User: The target is a DksA/TraR C4-type zinc finger domain-containing protein from Nocardioides: MRVSHQLDQQSPDHSTDHFADLLAEAEQTRRNQLAGLPPDTSLVSAAHRASVTRILNSILAAQARLNAGTYGLCDDCKHEIDNRSLRARPWTTLCDPCIRR

The starting design is a 92-residue minibinder: MEEELIKELTKGTEKLNSKIVKIKDIYYVGLNVSKKEFDKMLKSLGKLDPENVVKKEVEFKGKRFSVIIRVYEFESKGKPITIFKIKIKKLN

Predicted starting complex, target first:
């Protein structure tokens, strides 16, 4: 059992509860997106569907990382991912250096 | 010719209120985004990493083209915003 959650007095933007809410909303949004997408008729429309699908999978993985206590850590190097990146793309699992590799 | 190709590449996206602008040699497509928000994001797009990159060679009206699509995805106030950066190069 972890005691840290009751003792973790961070700003709302940095709290685990805040990101859990963002990820849950993002998950619902992406599921709604996929359900409403028209059939692929072009290269851009196909690229869009692929992107939404990848992001949904990343959201589900990020939720699992929240449960495991590893959210916000880069999958490759294990350093903290920049908070600006997490606020804009809460499903991000790699830091900038590892993405560019 | 490239204007005609970009319309073919983006066919169907008008159902998602797509907006298309060309800046120099690059076409930008925004989905479900206001013109104001689209313009704002275009100014900062180069500082961000794409979610995906699609590279294809296509034939259009007897000519061959190299098409590179960089896909950027964001959330702003619970709303997903998708921007595509598309570079088209005619091949021999």
């Amino acid at each position: 059992m972890r005691v840290s959650h009751q003792l973790d007095q961070q700003s709302p933007d940095h709290s685990t509860d805040h990101f859990a809410d963002l990820l849950a909303e993002a998950e619902q949004t992406r599921r709604n997106q996929l359900a409403g997408l028209p059939p692929d008729t072009s290269l851009v429309s196909a690229a869009h569907r692929a992107s939404v699908t990848r992001i949904l999978n990343s959201i589900l993985a990020a939720q699992a990382r929240l449960n495991a206590g590893t959210y916000g850590l880069c999958d490759d190097c294990k350093h903290e991912i920049d908070n600006r990146s997490l606020r804009a793309r809460p499903w991000t699992t790699l830091c900038d250096p590892c993405i560019r590799r | 010719m490239e204007e005609e190709l970009i319309k073919e590449l983006t066919k169907g996206t008008e159902k998602l209120n797509s907006k298309i602008v060309k800046i120099k040699d690059i076409y930008y497509v925004g989905l479900n985004v206001s013109k104001k928000e689209f313009d704002k994001m275009l100014k900062s797009l180069g500082k961000l990493d794409p979610e995906n990159v699609v590279k294809k060679e296509v034939e259009f009206k007897g000519k061959r083209f190299s098409v590179i699509i960089r896909v950027y995805e964001f959330e702003s106030k619970g709303k997903p915003i998708t921007i595509f950066k598309i570079k088209i190069k005619k091949l021999n």

Where do they meet?

Expert: The binder's strands lie against the target helix carrying L43, V44, H48, S51 and I55, while its first helix meets target S42 to V44. Binder E73 and E75 form salt bridges with target R30, and binder E51 with target R89. All structures and binding effects discussed here are computed, not measured.

User: What do the binder replacements K24G and E75D do?

Expert: Predicted binding is about the same, so the start remains the working design. Loop position 24 has no stable target contact either way. On strand 4, the shorter D75 loses the salt bridge to target R30, suggesting that this bridge is dispensable.

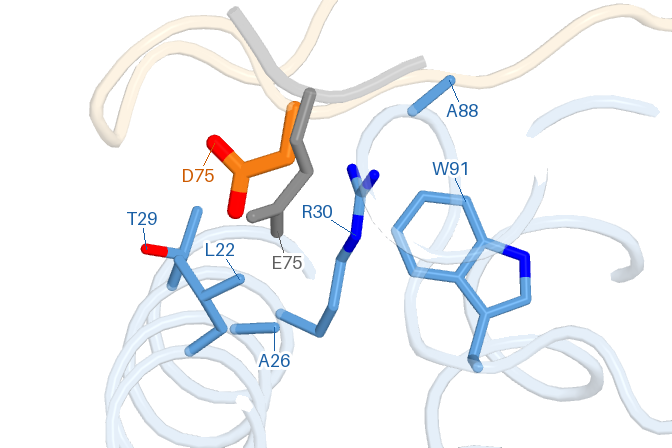
E75D near target A26, T29, R30 and W91, with the old side chain gray, the new one orange and target residues blue. Dashes in these pictures mark polar contacts in a single prediction; some don't hold up in repeat predictions, and the text doesn't count them.

User: What about I69W with F84L?

Expert: The calculation strongly disfavors this design. Binder I69 originally rests on target L43, and binder F84 on target V44, A47 and H48. The variant cannot be placed reliably, so crowding by tryptophan and loss of the phenyl ring are only possible explanations.

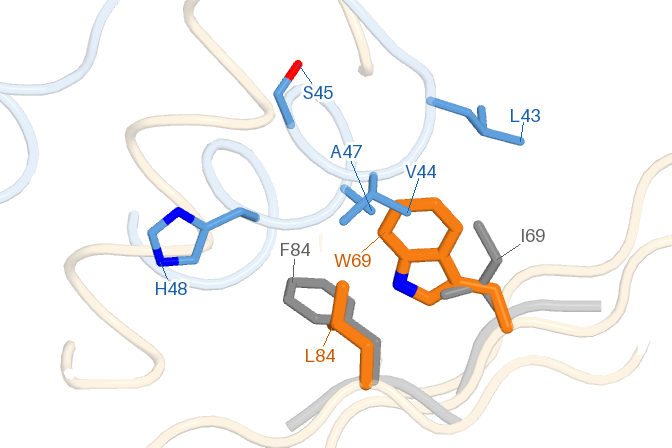
F84L and I69W laid onto the earlier pose, beside target L43, V44, A47 and H48.

User: And S44E with N52L?

Expert: This is a better predicted binder and becomes the working design. On strand 3, N52 only grazes target R54, whereas L52 packs against target A50, S51 and R54. Binder position 44, in helix 2, makes no lasting contact before or after. Leucine's nonpolar packing plausibly helps, though neither replacement is tested alone.

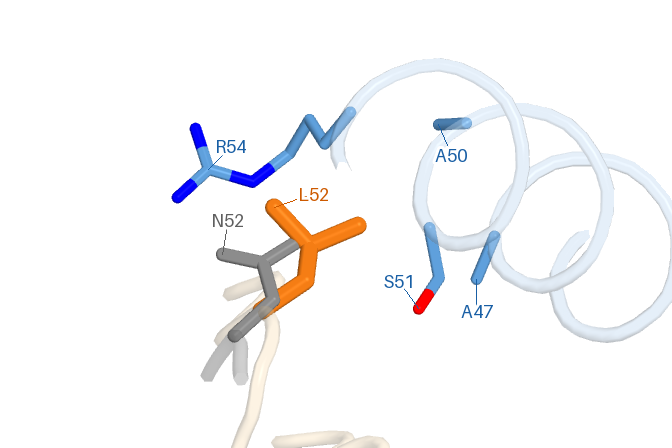
N52L beside target A47, A50, S51 and R54.

User: How do I6F and D49P fare?

Expert: They leave the prediction essentially unchanged and are not kept. Position 6 in helix 1 stays off the interface, and proline at loop position 49 rests on target I99 as aspartate does.

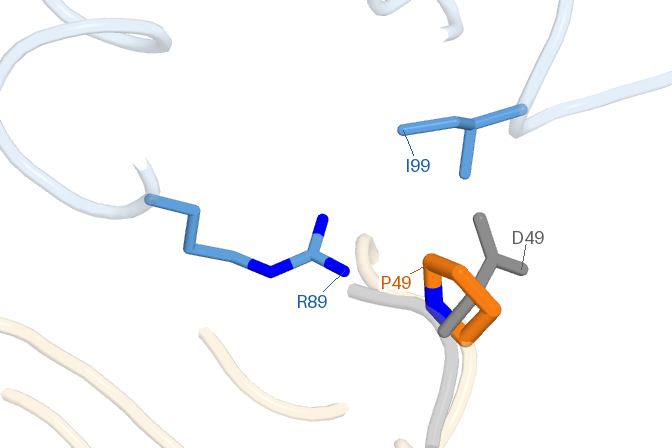
D49P near target R89 and I99, with the old binder laid onto the new pose.

User: What if D49P comes with K24G?

Expert: The design ties with the working design, which stays. Binder G24 does not engage the target, and P49 again preserves the contact with target I99.

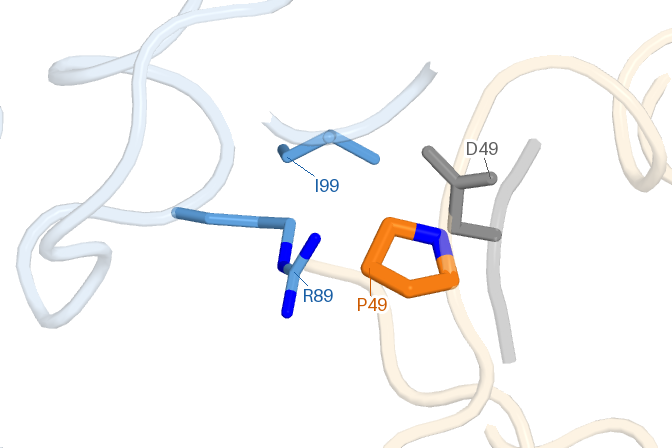
D49P beside target R89 and I99.

User: What happens with G12E and F84M?

Expert: The calculation has no preference, so neither is adopted. Unlike glycine, E12 in the binder loop hydrogen-bonds to target T41, S42 and S45. However, binder L9 and K11 lose contacts along that stretch, perhaps cancelling the benefit. On strand 5, M84 preserves phenylalanine's packing against target V44 and H48.

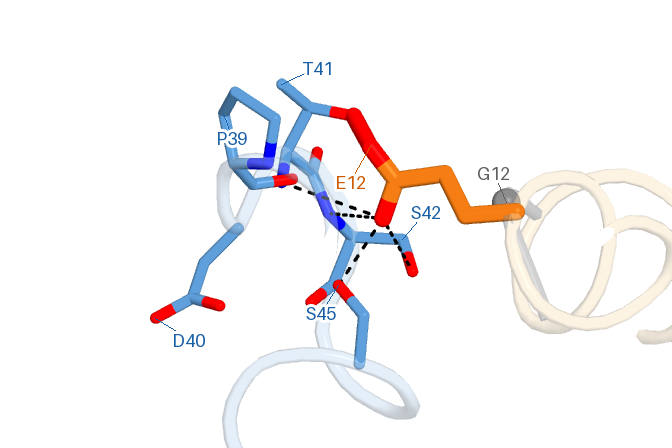
G12E beside target T41, S42 and S45.

User: And D49P with I86V?

Expert: Predicted binding holds level, and the working design stands. Binder P49 still meets target I99, while position 86 on strand 5 only brushes target V44 with either side chain.

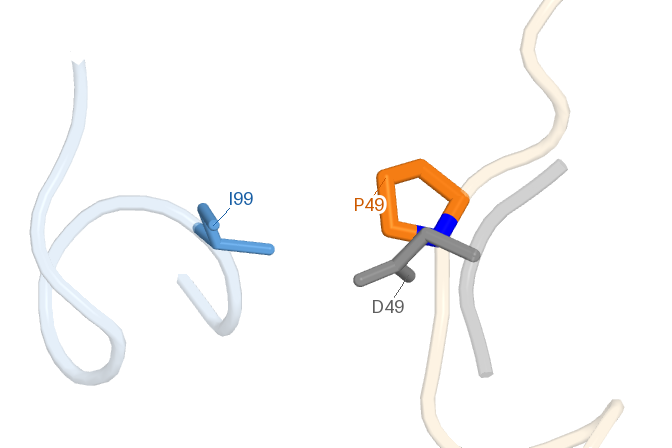
D49P beside target I99.

User: What do E8M and L9I do?

Expert: They make no appreciable difference and are left out. In helix 1, position 8 remains marginal to target S42. Binder I9 retains leucine's packing against target L43 and its hydrogen bonds to target S42 and V44, as expected for bonds made through the backbone.

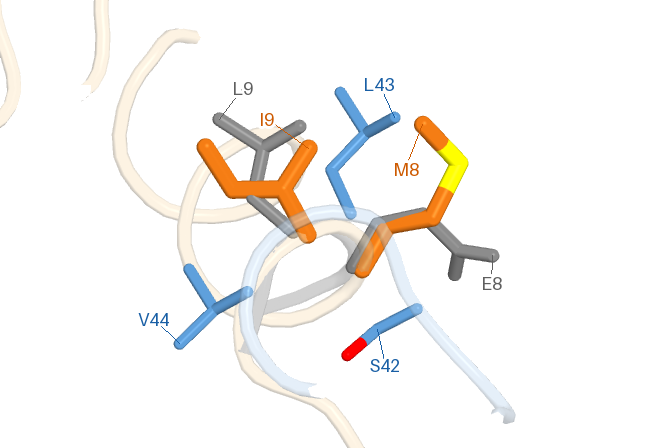
L9I and E8M near target S42, L43 and V44.

User: How about K15M with V67I?

Expert: This design is neither favored nor disfavored, so it is set aside. Glancing contacts become closer packing, between binder loop residue M15 and target P38, and between I67 on strand 4 and target L43. Extra nonpolar contact here apparently adds little.

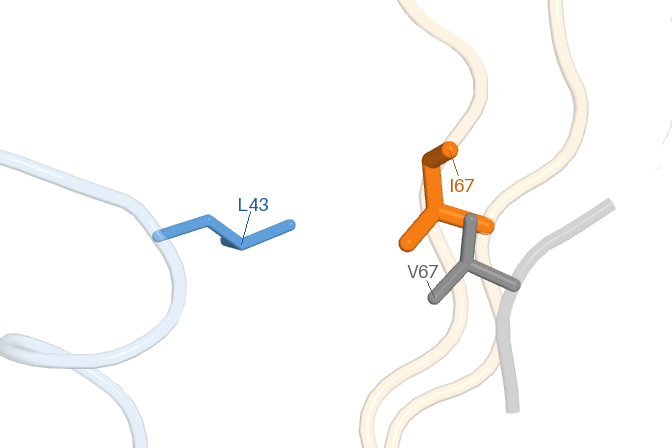
V67I beside target L43.

User: And P80I with I86Y?

Expert: The result is a far poorer predicted binder. In the working design's strand 5, P80 lies against target T29 and Q33, and I86 skims target V44. No dependable pose emerges for the variant, so contacts cannot show which replacement is responsible.

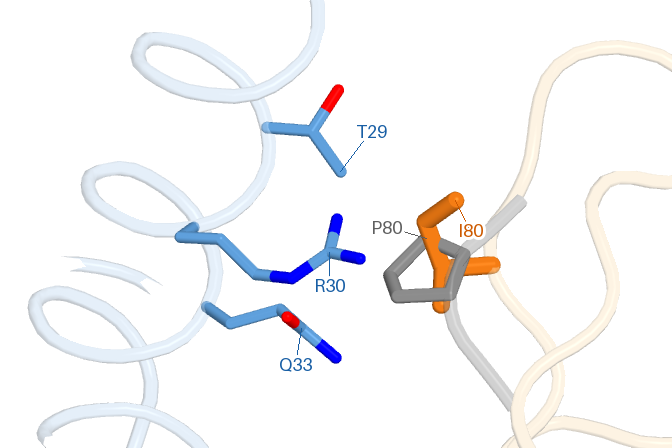
P80I near target T29, R30 and Q33.

User: What about D49N with E75Q?

Expert: The prediction hardly moves, and neither is retained. Both exchange an acid for a neutral amide. Binder N49 loosens the contact with target I99, and Q75, like E75 in this working design, only grazes target R30. Neither charge seems essential here.

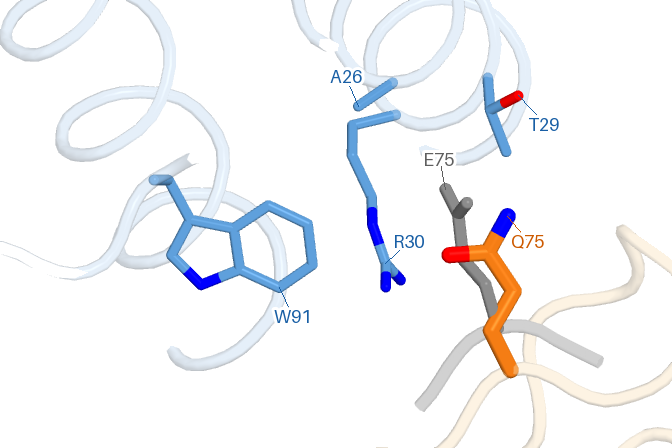
E75Q near target A26, T29, R30 and W91.

User: How do V67L and F84Y fare?

Expert: They are heavily disfavored by the calculation. Binder position 67 still just skims target L43. Binder Y84 keeps the ring's packing and adds hydrogen bonds to target H48, but binder L52 and V71 lose their packing against target S51, and L52 also leaves target A50. Accommodating the hydroxyl may shift the sheet, although V67L could contribute.

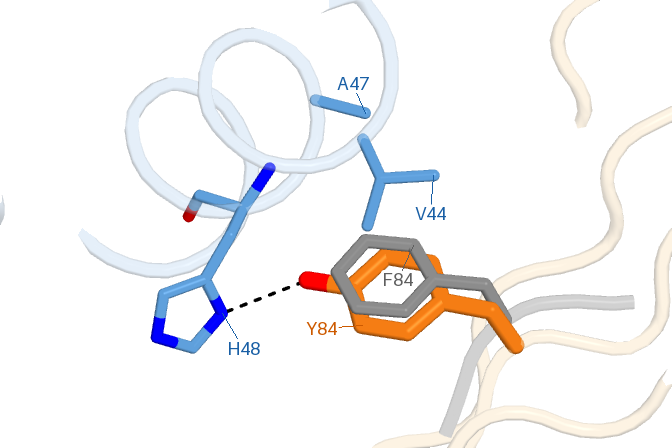
F84Y beside target V44, A47 and H48.

User: What do L31Q and E51Q do?

Expert: This is a comparable predicted binder, so the working design stays. On strand 2, Q31 lies against target H48 as leucine does. On strand 3, Q51 keeps its contact with target I55 but loses the salt bridge and hydrogen bond to target R54, which therefore appear expendable.

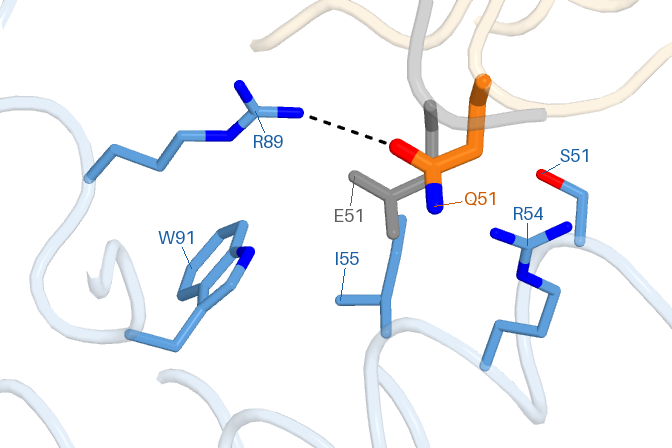
E51Q among target S51, R54, I55, R89 and W91.

User: And E8L with I86V?

Expert: Predicted binding is much the same, and neither carries forward. Binder positions 8 and 86 remain at the fringe, scarcely reaching target S42 and V44, respectively.

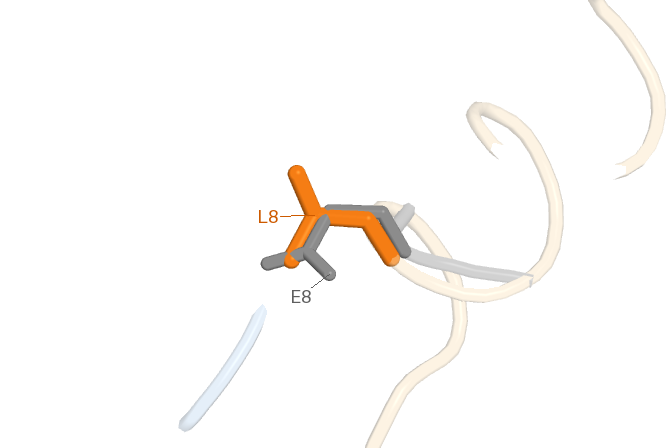
E8L, with no target residue close enough to be drawn.

User: What about T13N with T82K?

Expert: The design comes out even and is not adopted. Binder loop position 13 stays peripheral. On strand 5, K82 still packs against target H48 but hydrogen-bonds to target S51 instead. Binder E73 loses its own bond to that serine, so this looks like a trade.

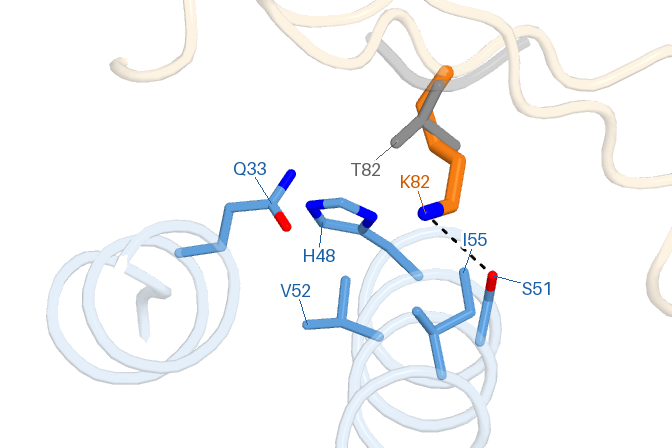
T82K near target Q33, H48, S51 and I55.

User: What happens with L48V and E73A?

Expert: The calculation strongly favors this pair, making it the working design. Binder loop residue V48 packs against target R89, where leucine has no stable contact. On strand 4, A73 gives up the salt bridge to target R30 and the hydrogen bond to target S51, keeps target I55 and gains target W91. Binder D49 and E51 also gain bonds to target R89, and E51 to target W91. A small nonpolar residue may suit the isoleucine and tryptophan surface better than a carboxylate, which is costly to bury, but the two replacements' effects cannot be separated.

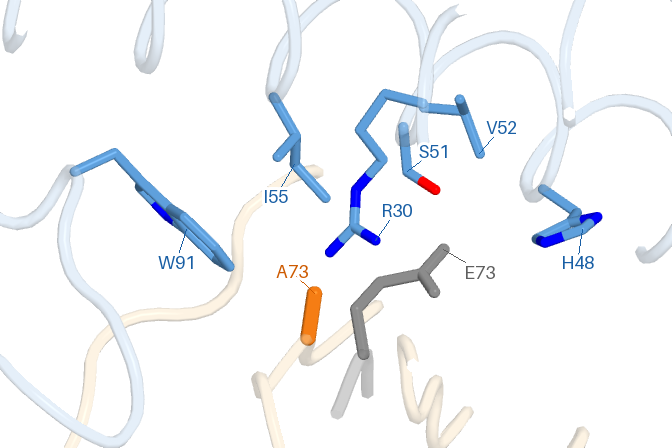
E73A among target R30, S51, I55 and W91.

User: And L16I with P80G?

Expert: There is no clear change, so neither is kept. Binder loop position 16 only brushes target H48 either way. Binder G80 loses proline's close fit against target T29 and Q33, suggesting that this packing matters little.

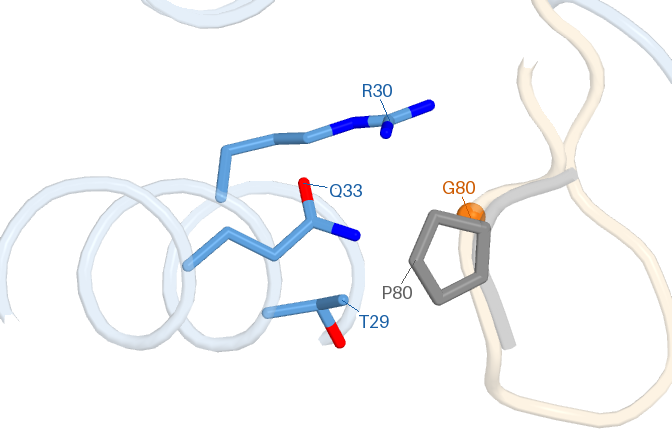
P80G near target T29, R30 and Q33.

User: How about E8Q with V48Y?

Expert: They give a better predicted binder, which becomes the working design. Binder Q8 remains marginal to target S42. Binder Y48, like valine, packs against target R89, while binder D49 gains a salt bridge to that arginine and A73 loses its hydrogen bond to it. Aromatic rings pair well with arginine's flat, charged group, making tyrosine the likelier contributor, though it is not tested alone.

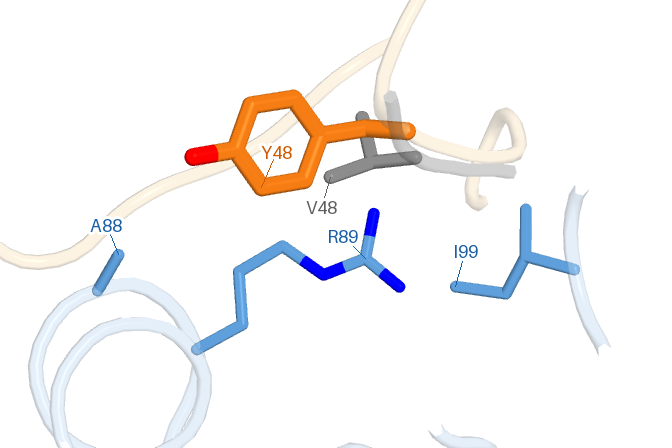
V48Y beside target A88, R89 and I99.

User: Which design is best overall?

Expert: The one carrying E8Q, S44E, L48Y, N52L and E73A. It is a far better predicted binder than the start, with a confidently modelled interface: MEEELIKQLTKGTEKLNSKIVKIKDIYYVGLNVSKKEFDKMLKELGKYDPELVVKKEVEFKGKRFSVIIRVYAFESKGKPITIFKIKIKKLN

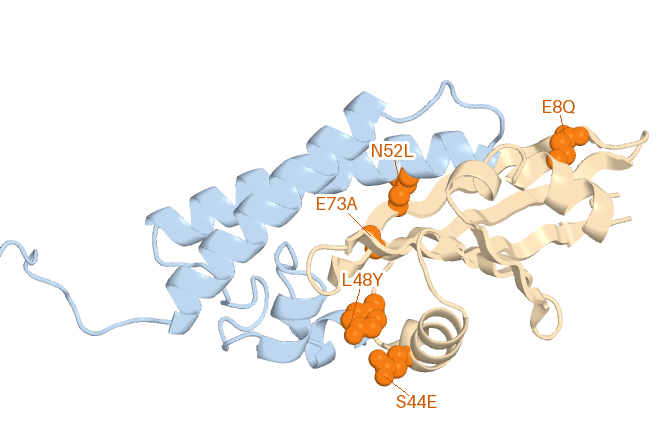
The whole final complex, with the target pale blue, the binder pale orange and side chains that differ from the start as orange spheres.

User: What does this target want from a binder?

Expert: The predictions favor mostly nonpolar packing along the target helix from L43 to I55, supplied by binder I69, V71, F84 and L52, with backbone hydrogen bonds from binder L9 and K11 at one end. Methionine also appears acceptable at binder position 84.

Around target R89 and W91, they favor a small nonpolar residue at binder position 73 and tyrosine at 48, with acidic D49 and E51 pairing with the arginine. In the final model, binder E44 and E75 also form salt bridges with target R84 and R30, respectively.

The combinations to avoid are I69W with F84L, P80I with I86Y, and V67L with F84Y. Each introduces a larger aromatic residue on the sheet near target L43 to H48, which suggests limited room, though paired replacements leave the cause uncertain. Extra hydrogen bonds bring no predicted gain in the designs where they come at the expense of existing packing.